Scientist: The target is a helix-turn-helix domain protein from Leuconostoc: MVTQLLAKLDEIIRFVHKSQLPEVMDKTELAQFLGVGINSVNNYIYSDGFPYIEQPNMKDGYPKKAVQEWIDKNTKFYGR

The starting antibody Fv, numbered sequentially along each chain, is: VH: EVTLKESGPALVKPTQTLTLTCTFSGFSLSTPYISLGWIRQPPGKALEWLANINSDDSKLYNPSLKNRLTISKDTSKNQVVLTMTNMDPVDTATYYCARKGSPRLDVWGQGTMVTVSS VL: DIQMTQSPSSLSASVGDRVTITCLASEDILDDLAWYQQKPGKAPKLLIYAADFLESGVPSRFSGSGSGTDYTLTISSLQPEDFATYYCQQSLMTPTTFGGGTKVEIK

Backbone model:
Amino acid sequence: MVTQLLAKLDEIIRFVHKSQLPEVMDKTELAQFLGVGINSVNNYIYSDGFPYIEQPNMKDGYPKKAVQEWIDKNTKFYGR
Amino acid sequence: EVTLKESGPALVKPTQTLTLTCTFSGFSLSTPYISLGWIRQPPGKALEWLANINSDDSKLYNPSLKNRLTISKDTSKNQVVLTMTNMDPVDTATYYCARKGSPRLDVWGQGTMVTVSS
Amino acid sequence: DIQMTQSPSSLSASVGDRVTITCLASEDILDDLAWYQQKPGKAPKLLIYAADFLESGVPSRFSGSGSGTDYTLTISSLQPEDFATYYCQQSLMTPTTFGGGTKVEIK
């Protein structure tokens, strides 16, 4: 009974984690993170200083924390 | 202005090790998310990527050549060095260094021709 | 590895012609495609990146289009300085790979 409940809880936790974006995103996942299409995500990726990592035999990766920091750093405020 | 210049021997004998240096100016490899790479082109043939080195010192190699290639940098001298072991006549090519700041090679050196023959 | 196939391998054209060059990727490259121009004895020069973004200083007669696996470089009105070999490159996956090239010759 308790073991079966823990197994169910573990399945739910894994499902929730699988529905979240990974800590190192690919280009499609980055587009989801930013809420934009593939054409628009290139405006971010090809910007000077946009964070990425090169991965052997894999696609370039976009670390979620670094992308968020880039967003924060490039946030501007209206007014003086 | 960003510039890159390759230097090294024009002639190498088979089995020898090739050492190429890319000297650059107008940017720093201490700047995050910048890479320098090496690309070669045999006479009359297509371009082939060899290796990249990132500002964080991470390195990527073409898997078909990875056991023959070593890339390094000296940021104090603004240089990137490529070493390629066991040279063969099929490795005769023009060797270019190029800068990658995003998924593009926006600045290229003039290239240096390396001939491998007895 | 992602293979890039260019066509045609060569073409002859006159000044003022519209020229189109095709690049096919072996799988979806999500618009991570660049076009380079190379003249004899010179290094390649970046023309187009991200499939359709024009590099600074490149004449507006050059344009890129396509998506997925199919990409095209267009020169709207060929000029004498445009006779060169053109290469595409995918940058989605390491190793980055180039097309075989398209040589554009004067007719």
């Amino acid at each position: 009974m308790v073991t079966q409940l823990l197994a169910k809880l573990d399945e739910i936790i894994r499902f929730v984690h699988k529905s979240q974006l990974p800590e190192v995103m690919d280009k499609t996942e980055l587009a989801q993170f930013l809420g934009v299409g593939i054409n628009s995500v290139n405006n971010y990726i090809y910007s000077d200083g946009f964070p990425y990592i090169e991965q052997p035999n894999m696609k370039d990766g976009y670390p979620k924390k670094a992308v968020q920091e880039w967003i924060d750093k490039n946030t501007k405020f209206y007014g003086r | 202005e960003v510039t890159l210049k390759e230097s090294g021997p024009a002639l190498v004998k088979p089995t020898q090790t090739l050492t190429l240096t890319c000297t650059f100016s107008g940017f720093s490899l201490s700047t995050p998310y910048i890479s320098l790479g090496w690309i070669r082109q045999p006479p009359g043939k297509a371009l082939e990527w060899l290796a990249n080195i990132n500002s964080d010192d991470s390195k990527l190699y073409n898997p078909s050549l990875k056991n023959r290639l070593t890339i390094s940098k000296d940021t104090s001298k603004n240089q990137v060095v490529l070493t390629m072991t066991n040279m063969d006549p099929v490795d005769t090519a023009t060797y270019y260094c190029a800068r990658k700041g995003s998924p593009r090679l926006d600045v290229w050196g003039q290239g240096t021709m390396v001939t491998v023959s007895s | 590895d992602i293979q890039m196939t260019q066509s045609p391998s060569s073409l002859s054209a006159s000044v003022g012609d519209r020229v189109t060059i095709t690049c096919l990727a072996s799988e979806d490259i999500l618009d991570d495609l660049a076009w380079y121009q190379q003249k004899p004895g010179k290094a390649p020069k970046l023309l187009i990146y991200a499939a359709d973004f024009l590099e600074s200083g490149v004449p507006s007669r050059f344009s890129g289009s396509g998506s997925g696996t199919d990409y095209t470089l267009t020169i709207s009105s060929l000029q004498p300085e445009d006779f060169a070999t053109y290469y595409c490159q995918q940058s989605l996956m390491t190793p980055t790979t180039f097309g075989g090239g398209t040589k554009v010759e004067i007719k």

Colleague: All structures and binding effects here are computed, and confirming them would take experiments.

Scientist: What does VH G101->A + VL F53->R do in the first round?

Colleague: It is expected to enhance affinity and gives us the working design. In CDR-L2, phenylalanine rests against target N43, whereas arginine hydrogen-bonds to it and to the target's N39 backbone. In CDR-H3, alanine makes no lasting contact, and elsewhere VH N52 loses its bond to target E54. Arginine plausibly suits this polar patch, but neither mutation is tested alone.

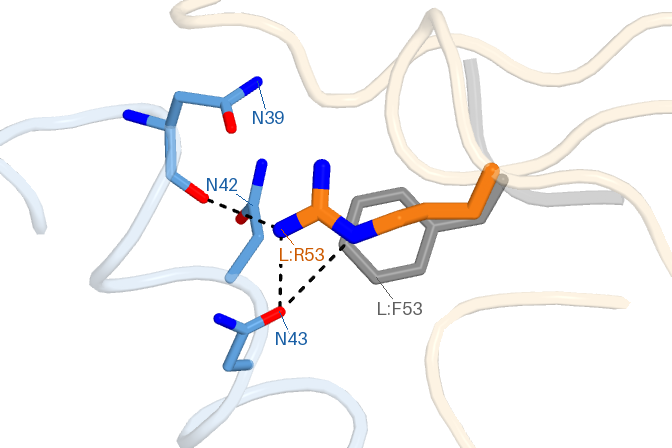
VL F53->R beside target N39, N42 and N43, with the old side chain gray, the new one orange and target residues blue. Only one of the repeated predictions is pictured each time, with dashes for its possible hydrogen bonds; the text counts only contacts that most of the models share.

Scientist: And VH R104->I + VL R53->H?

Colleague: That pair is predicted to bind worse, so both arginines stay. Isoleucine in CDR-H3 gains contact with target Y46, but the shorter histidine bonds only to target N43. Losing the reach to N39 may outweigh the added packing.

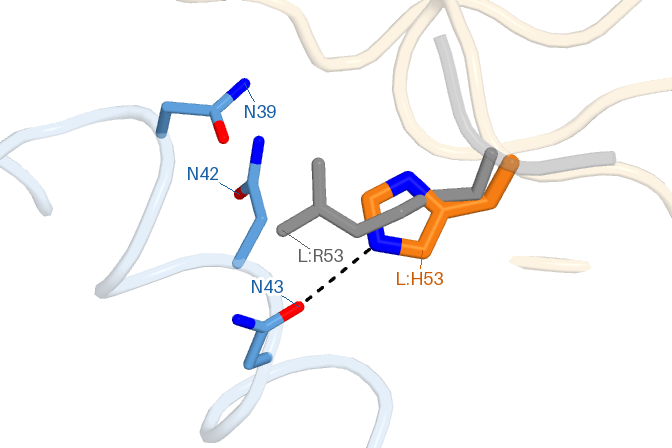
VL R53->H near target N39, N42 and N43.

Scientist: What about VL M93->L, in CDR-L3?

Colleague: It underperforms in silico and is dropped. Methionine lies along target N57, M58 and K59, while branched leucine misses N57. Backbone hydrogen bonds from VL L92 to target D60 and VL T94 to target N57 also disappear, suggesting that the loop sits less well.

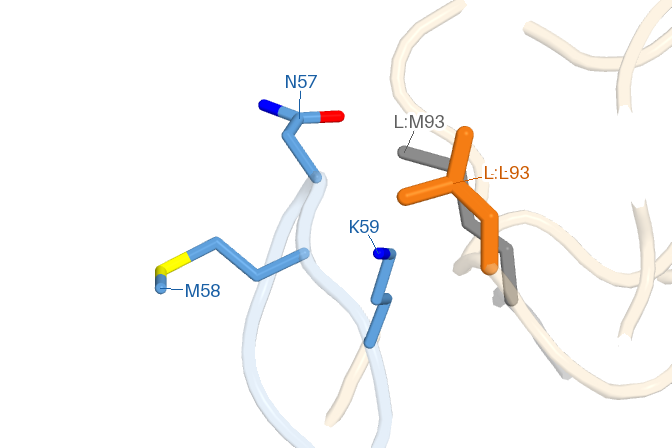
VL M93->L beside target N57, M58 and K59.

Scientist: How does VH Y33->R + VL L30->I fare?

Colleague: It is computed to be strongly unfavorable. In CDR-H1, tyrosine lies against target D48 and G49; arginine leaves D48 and bonds to the target backbone at I45, S47 and F50. In CDR-L1, isoleucine keeps leucine's contacts. Confining a flexible, charged side chain may cost more than the new bonds repay. Neither mutation is kept.

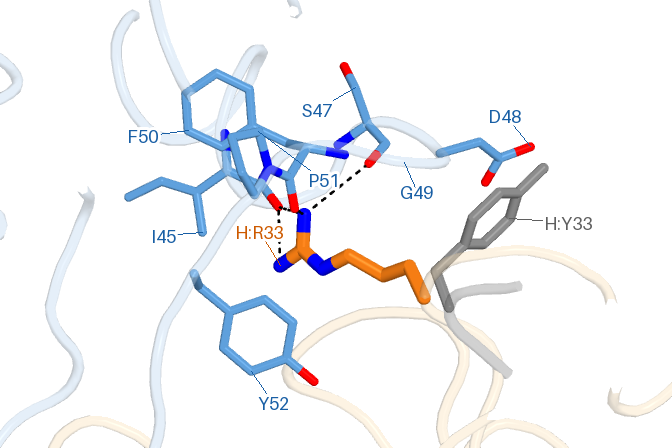
VH Y33->R among target I45 and S47 through Y52.

Scientist: What happens with VL D31->L + VL M93->A?

Colleague: This outperforms the working design in silico and replaces it. Aspartate in CDR-L1 only grazes the target, while leucine settles against target I38 and N39. Alanine retains just target K59 of methionine's partners. A hydrophobic neighbor for I38 could explain the gain, though the two contributions cannot be separated.

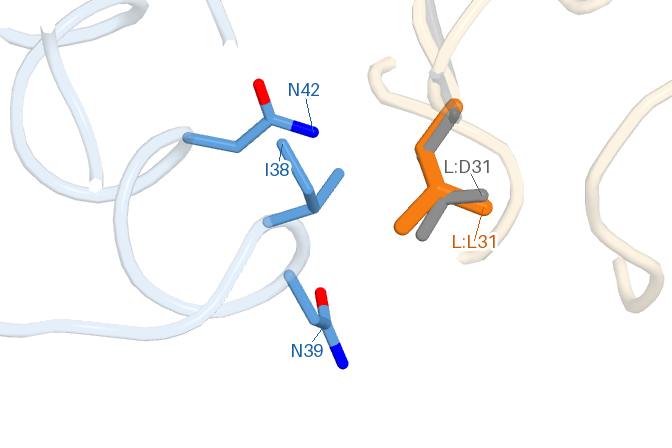
VL D31->L beside target I38, N39 and N42.

Scientist: And VL R53->Y?

Colleague: Affinity is expected to fall sharply, so arginine remains. Tyrosine keeps a hydrogen bond to target N43 but loses those to the side chain and backbone of target N39. As with histidine, a ring seems unable to bridge both asparagines.

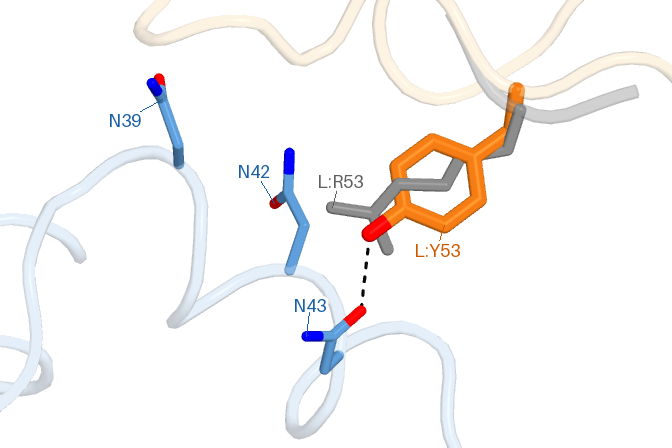
VL R53->Y near target N39, N42 and N43.

Scientist: What does VL A50->I do in the same loop?

Colleague: It is predicted to bind much worse and is discarded. Both residues touch target N42 and Y46, so the extra bulk finds no new partner, and VL D32 stops packing against target K27. The space probably suits a small side chain.

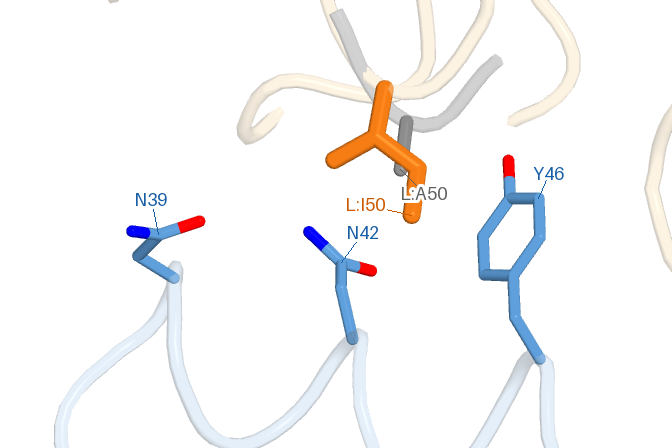
VL A50->I beside target N39, N42 and Y46.

Scientist: How about VH P103->G, in CDR-H3?

Colleague: Predicted binding is about unchanged, and proline stays. Glycine gives up most of proline's contact with target I45 and Y46. However, VH S102 gains a hydrogen bond to target D48, while VH R104 and VL S91 engage target Y46, which may compensate.

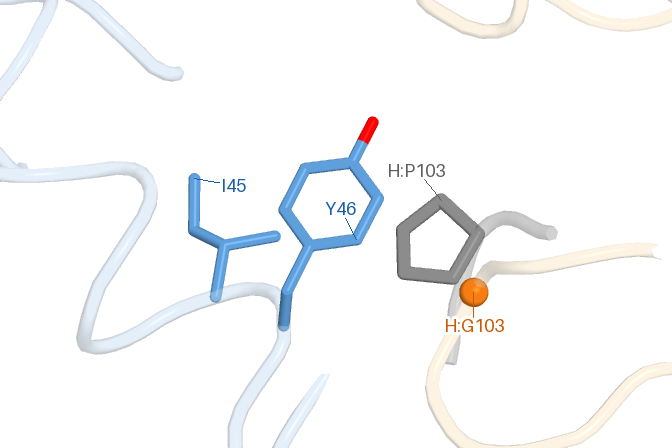
VH P103->G next to target I45 and Y46.

Scientist: And next door, VH S102->W?

Colleague: That underperforms badly in silico and is rejected. Serine sits against target Y46, but tryptophan cannot be placed reliably, so its contacts offer no explanation.

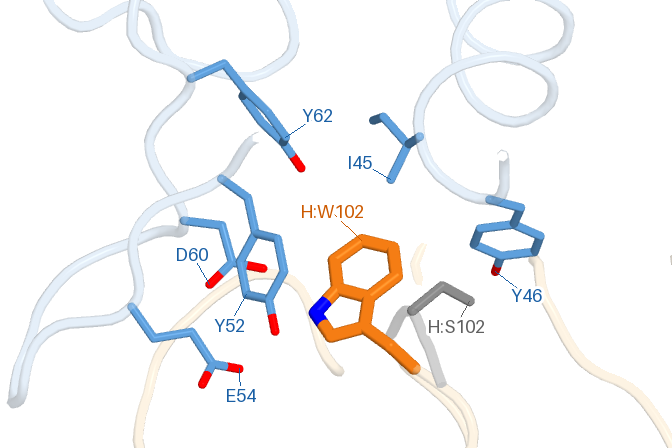
VH S102->W with target I45, Y46, Y52, E54, D60 and Y62.

Scientist: What comes of VH P103->K?

Colleague: It is computed to be favorable and joins the working design. Lysine preserves the packing against target I45 and Y46 and adds a salt bridge to target D60. Its hydrocarbon stem and charged tip appear to serve both kinds of partner. Hydrogen bonds also form from VH S102 to target D48 and VL D52 to target N39.

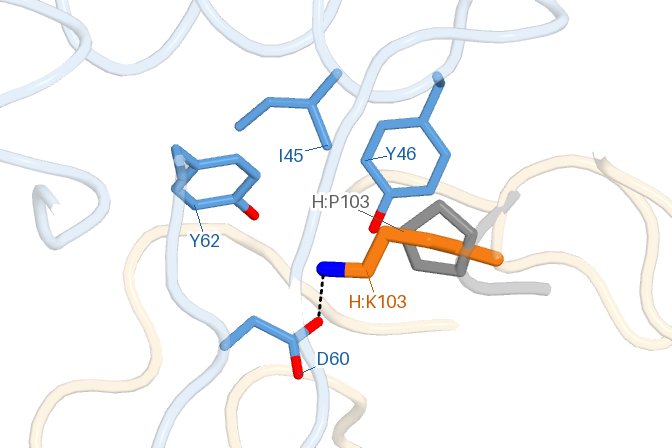
VH P103->K among target I45, Y46, D60 and Y62.

Scientist: How does the round with VH Y33->H + VH L60->F go?

Colleague: It is expected to reduce affinity greatly, so neither is adopted. Histidine bonds to the target's G49 backbone but leaves D48. In CDR-H2, phenylalanine covers target E54 through P56 as leucine does. Elsewhere, VH P63 loses target P56 and N57, and VL E27 loses its salt bridge to target K59, hinting at a wider shift.

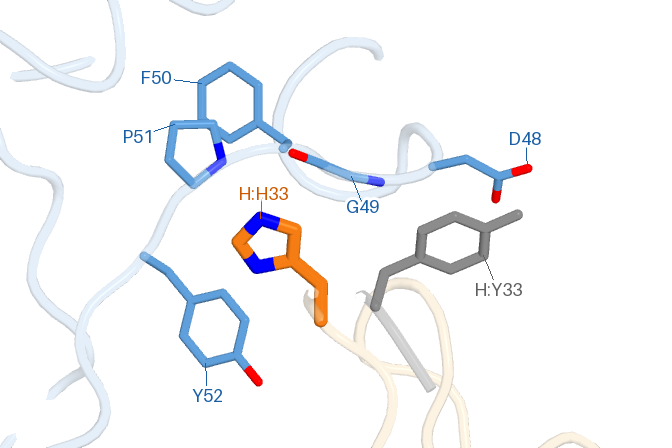
VH Y33->H beside target D48 through Y52.

Scientist: And VL L31->I + VL S91->D?

Colleague: Predicted binding is far worse, and the working design stands. Isoleucine gains a backbone hydrogen bond to target N42 but loses target I38. In CDR-L3, aspartate replaces a scarcely engaged serine and brings negative charge near target E54. Repulsion and lost packing may both contribute.

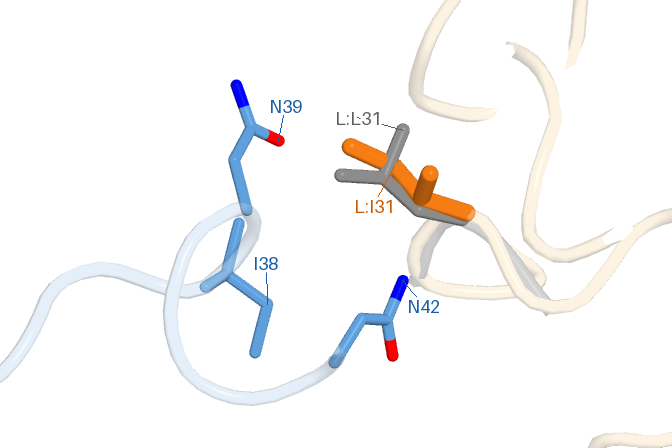
VL L31->I near target I38, N39 and N42.

Scientist: What about VH Y33->F + VL Y49->F?

Colleague: The pair is computed to be roughly neutral and is not carried forward. The VH ring still meets target D48 and G49, and the VL framework ring still meets target Y46. Both hydroxyl groups therefore look dispensable.

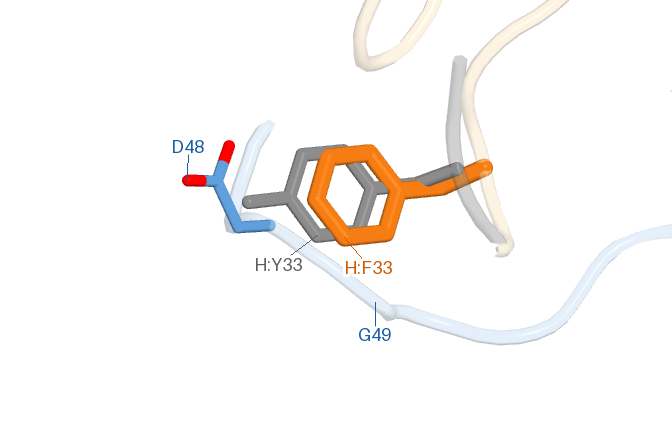
VH Y33->F beside target D48 and G49.

Scientist: What follows from VH L60->H + VH S102->Y?

Colleague: A large reduction in affinity is expected, so both are set aside. Histidine hydrogen-bonds to target E54 but surrenders leucine's contacts with target Q55 and P56. Tyrosine spreads across target Y46 through D48, keeping serine's bond to D48. Lost packing or crowding could be responsible.

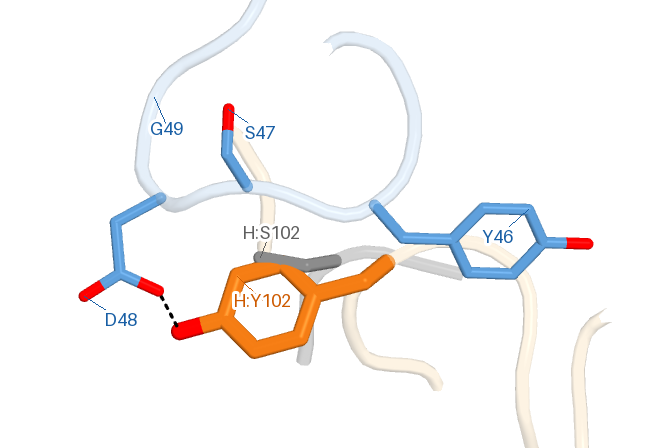
VH S102->Y alongside target Y46 through G49.

Scientist: And VH Y33->W + VH K103->T?

Colleague: This underperforms in silico, leaving the working design in place. Tryptophan keeps tyrosine's partners, but short, uncharged threonine loses target I45, hardly reaches target Y46 and cannot form the salt bridge to target D60. That is the likelier cause, although tryptophan's bulk may matter too.

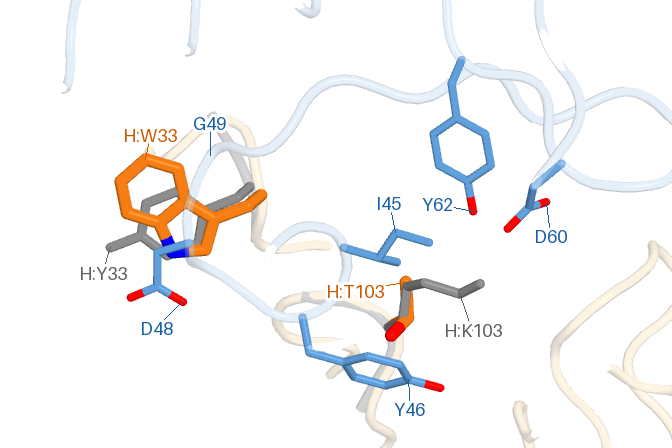
VH Y33->W + VH K103->T with target I45, Y46, D48, G49, D60 and Y62.

Scientist: How does VL L31->T + VL L92->W compare?

Colleague: It comes out about level in silico and is not retained. Threonine exchanges packing against target I38 and N39 for hydrogen bonds to target K27 and N42. Tryptophan preserves the contact with target K59 and the backbone bond to target D60. The new bonds may offset losses that include the VL E27 salt bridge.

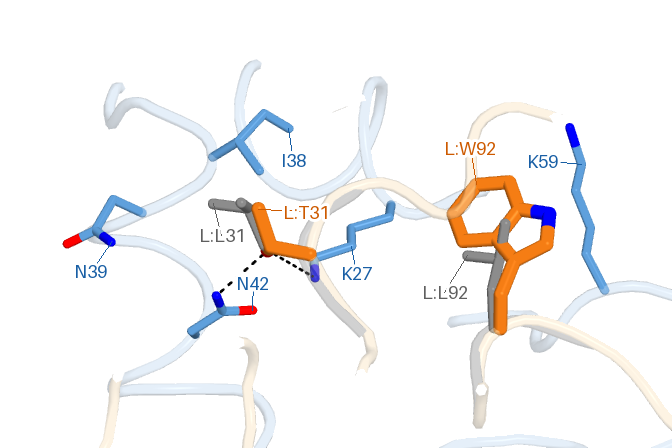
VL L31->T + VL L92->W with target K27, I38, N39, N42 and K59.

Scientist: Which design is best overall?

Colleague: The one carrying VH G101->A + VH P103->K + VL D31->L + VL F53->R + VL M93->A. It is predicted to bind far better than the start, with a confidently modelled interface. Its sequence is: VH: EVTLKESGPALVKPTQTLTLTCTFSGFSLSTPYISLGWIRQPPGKALEWLANINSDDSKLYNPSLKNRLTISKDTSKNQVVLTMTNMDPVDTATYYCARKASKRLDVWGQGTMVTVSS VL: DIQMTQSPSSLSASVGDRVTITCLASEDILLDLAWYQQKPGKAPKLLIYAADRLESGVPSRFSGSGSGTDYTLTISSLQPEDFATYYCQQSLATPTTFGGGTKVEIK

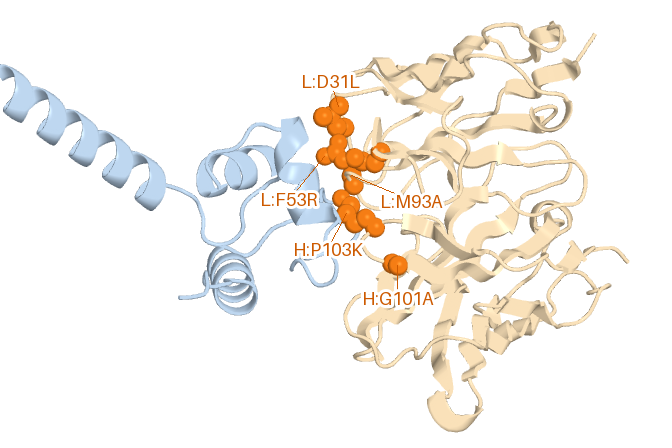
The final complex, with the target pale blue, the binder pale orange and side chains that differ from the start as orange spheres.

Scientist: So what does this target want from a binder?

Colleague: The predictions favor long, positive side chains at two sites: VL R53 spanning target N39 and N43, and VH K103 crossing target I45 and Y46 to reach D60. Further salt bridges join VH K100 to target E54, VL D32 to target K27 and VL E27 to target K59.

Around target Y46, they favor an aromatic ring at VL 49 and small residues at VL 50 and VH 102. Tyrosine or phenylalanine suits VH 33, and leucine suits VH 60. VL 31 appears to accept either leucine's packing or threonine's hydrogen bonds, while CDR-L3 holds target N57, M58 and D60 through its backbone.

They disfavor rings at VL 53, added bulk at VL 50 or VH 102, and leucine at VL 93. Arginine or histidine at VH 33 and negative charge near target E54 also look worth avoiding, though that evidence comes only from paired mutations.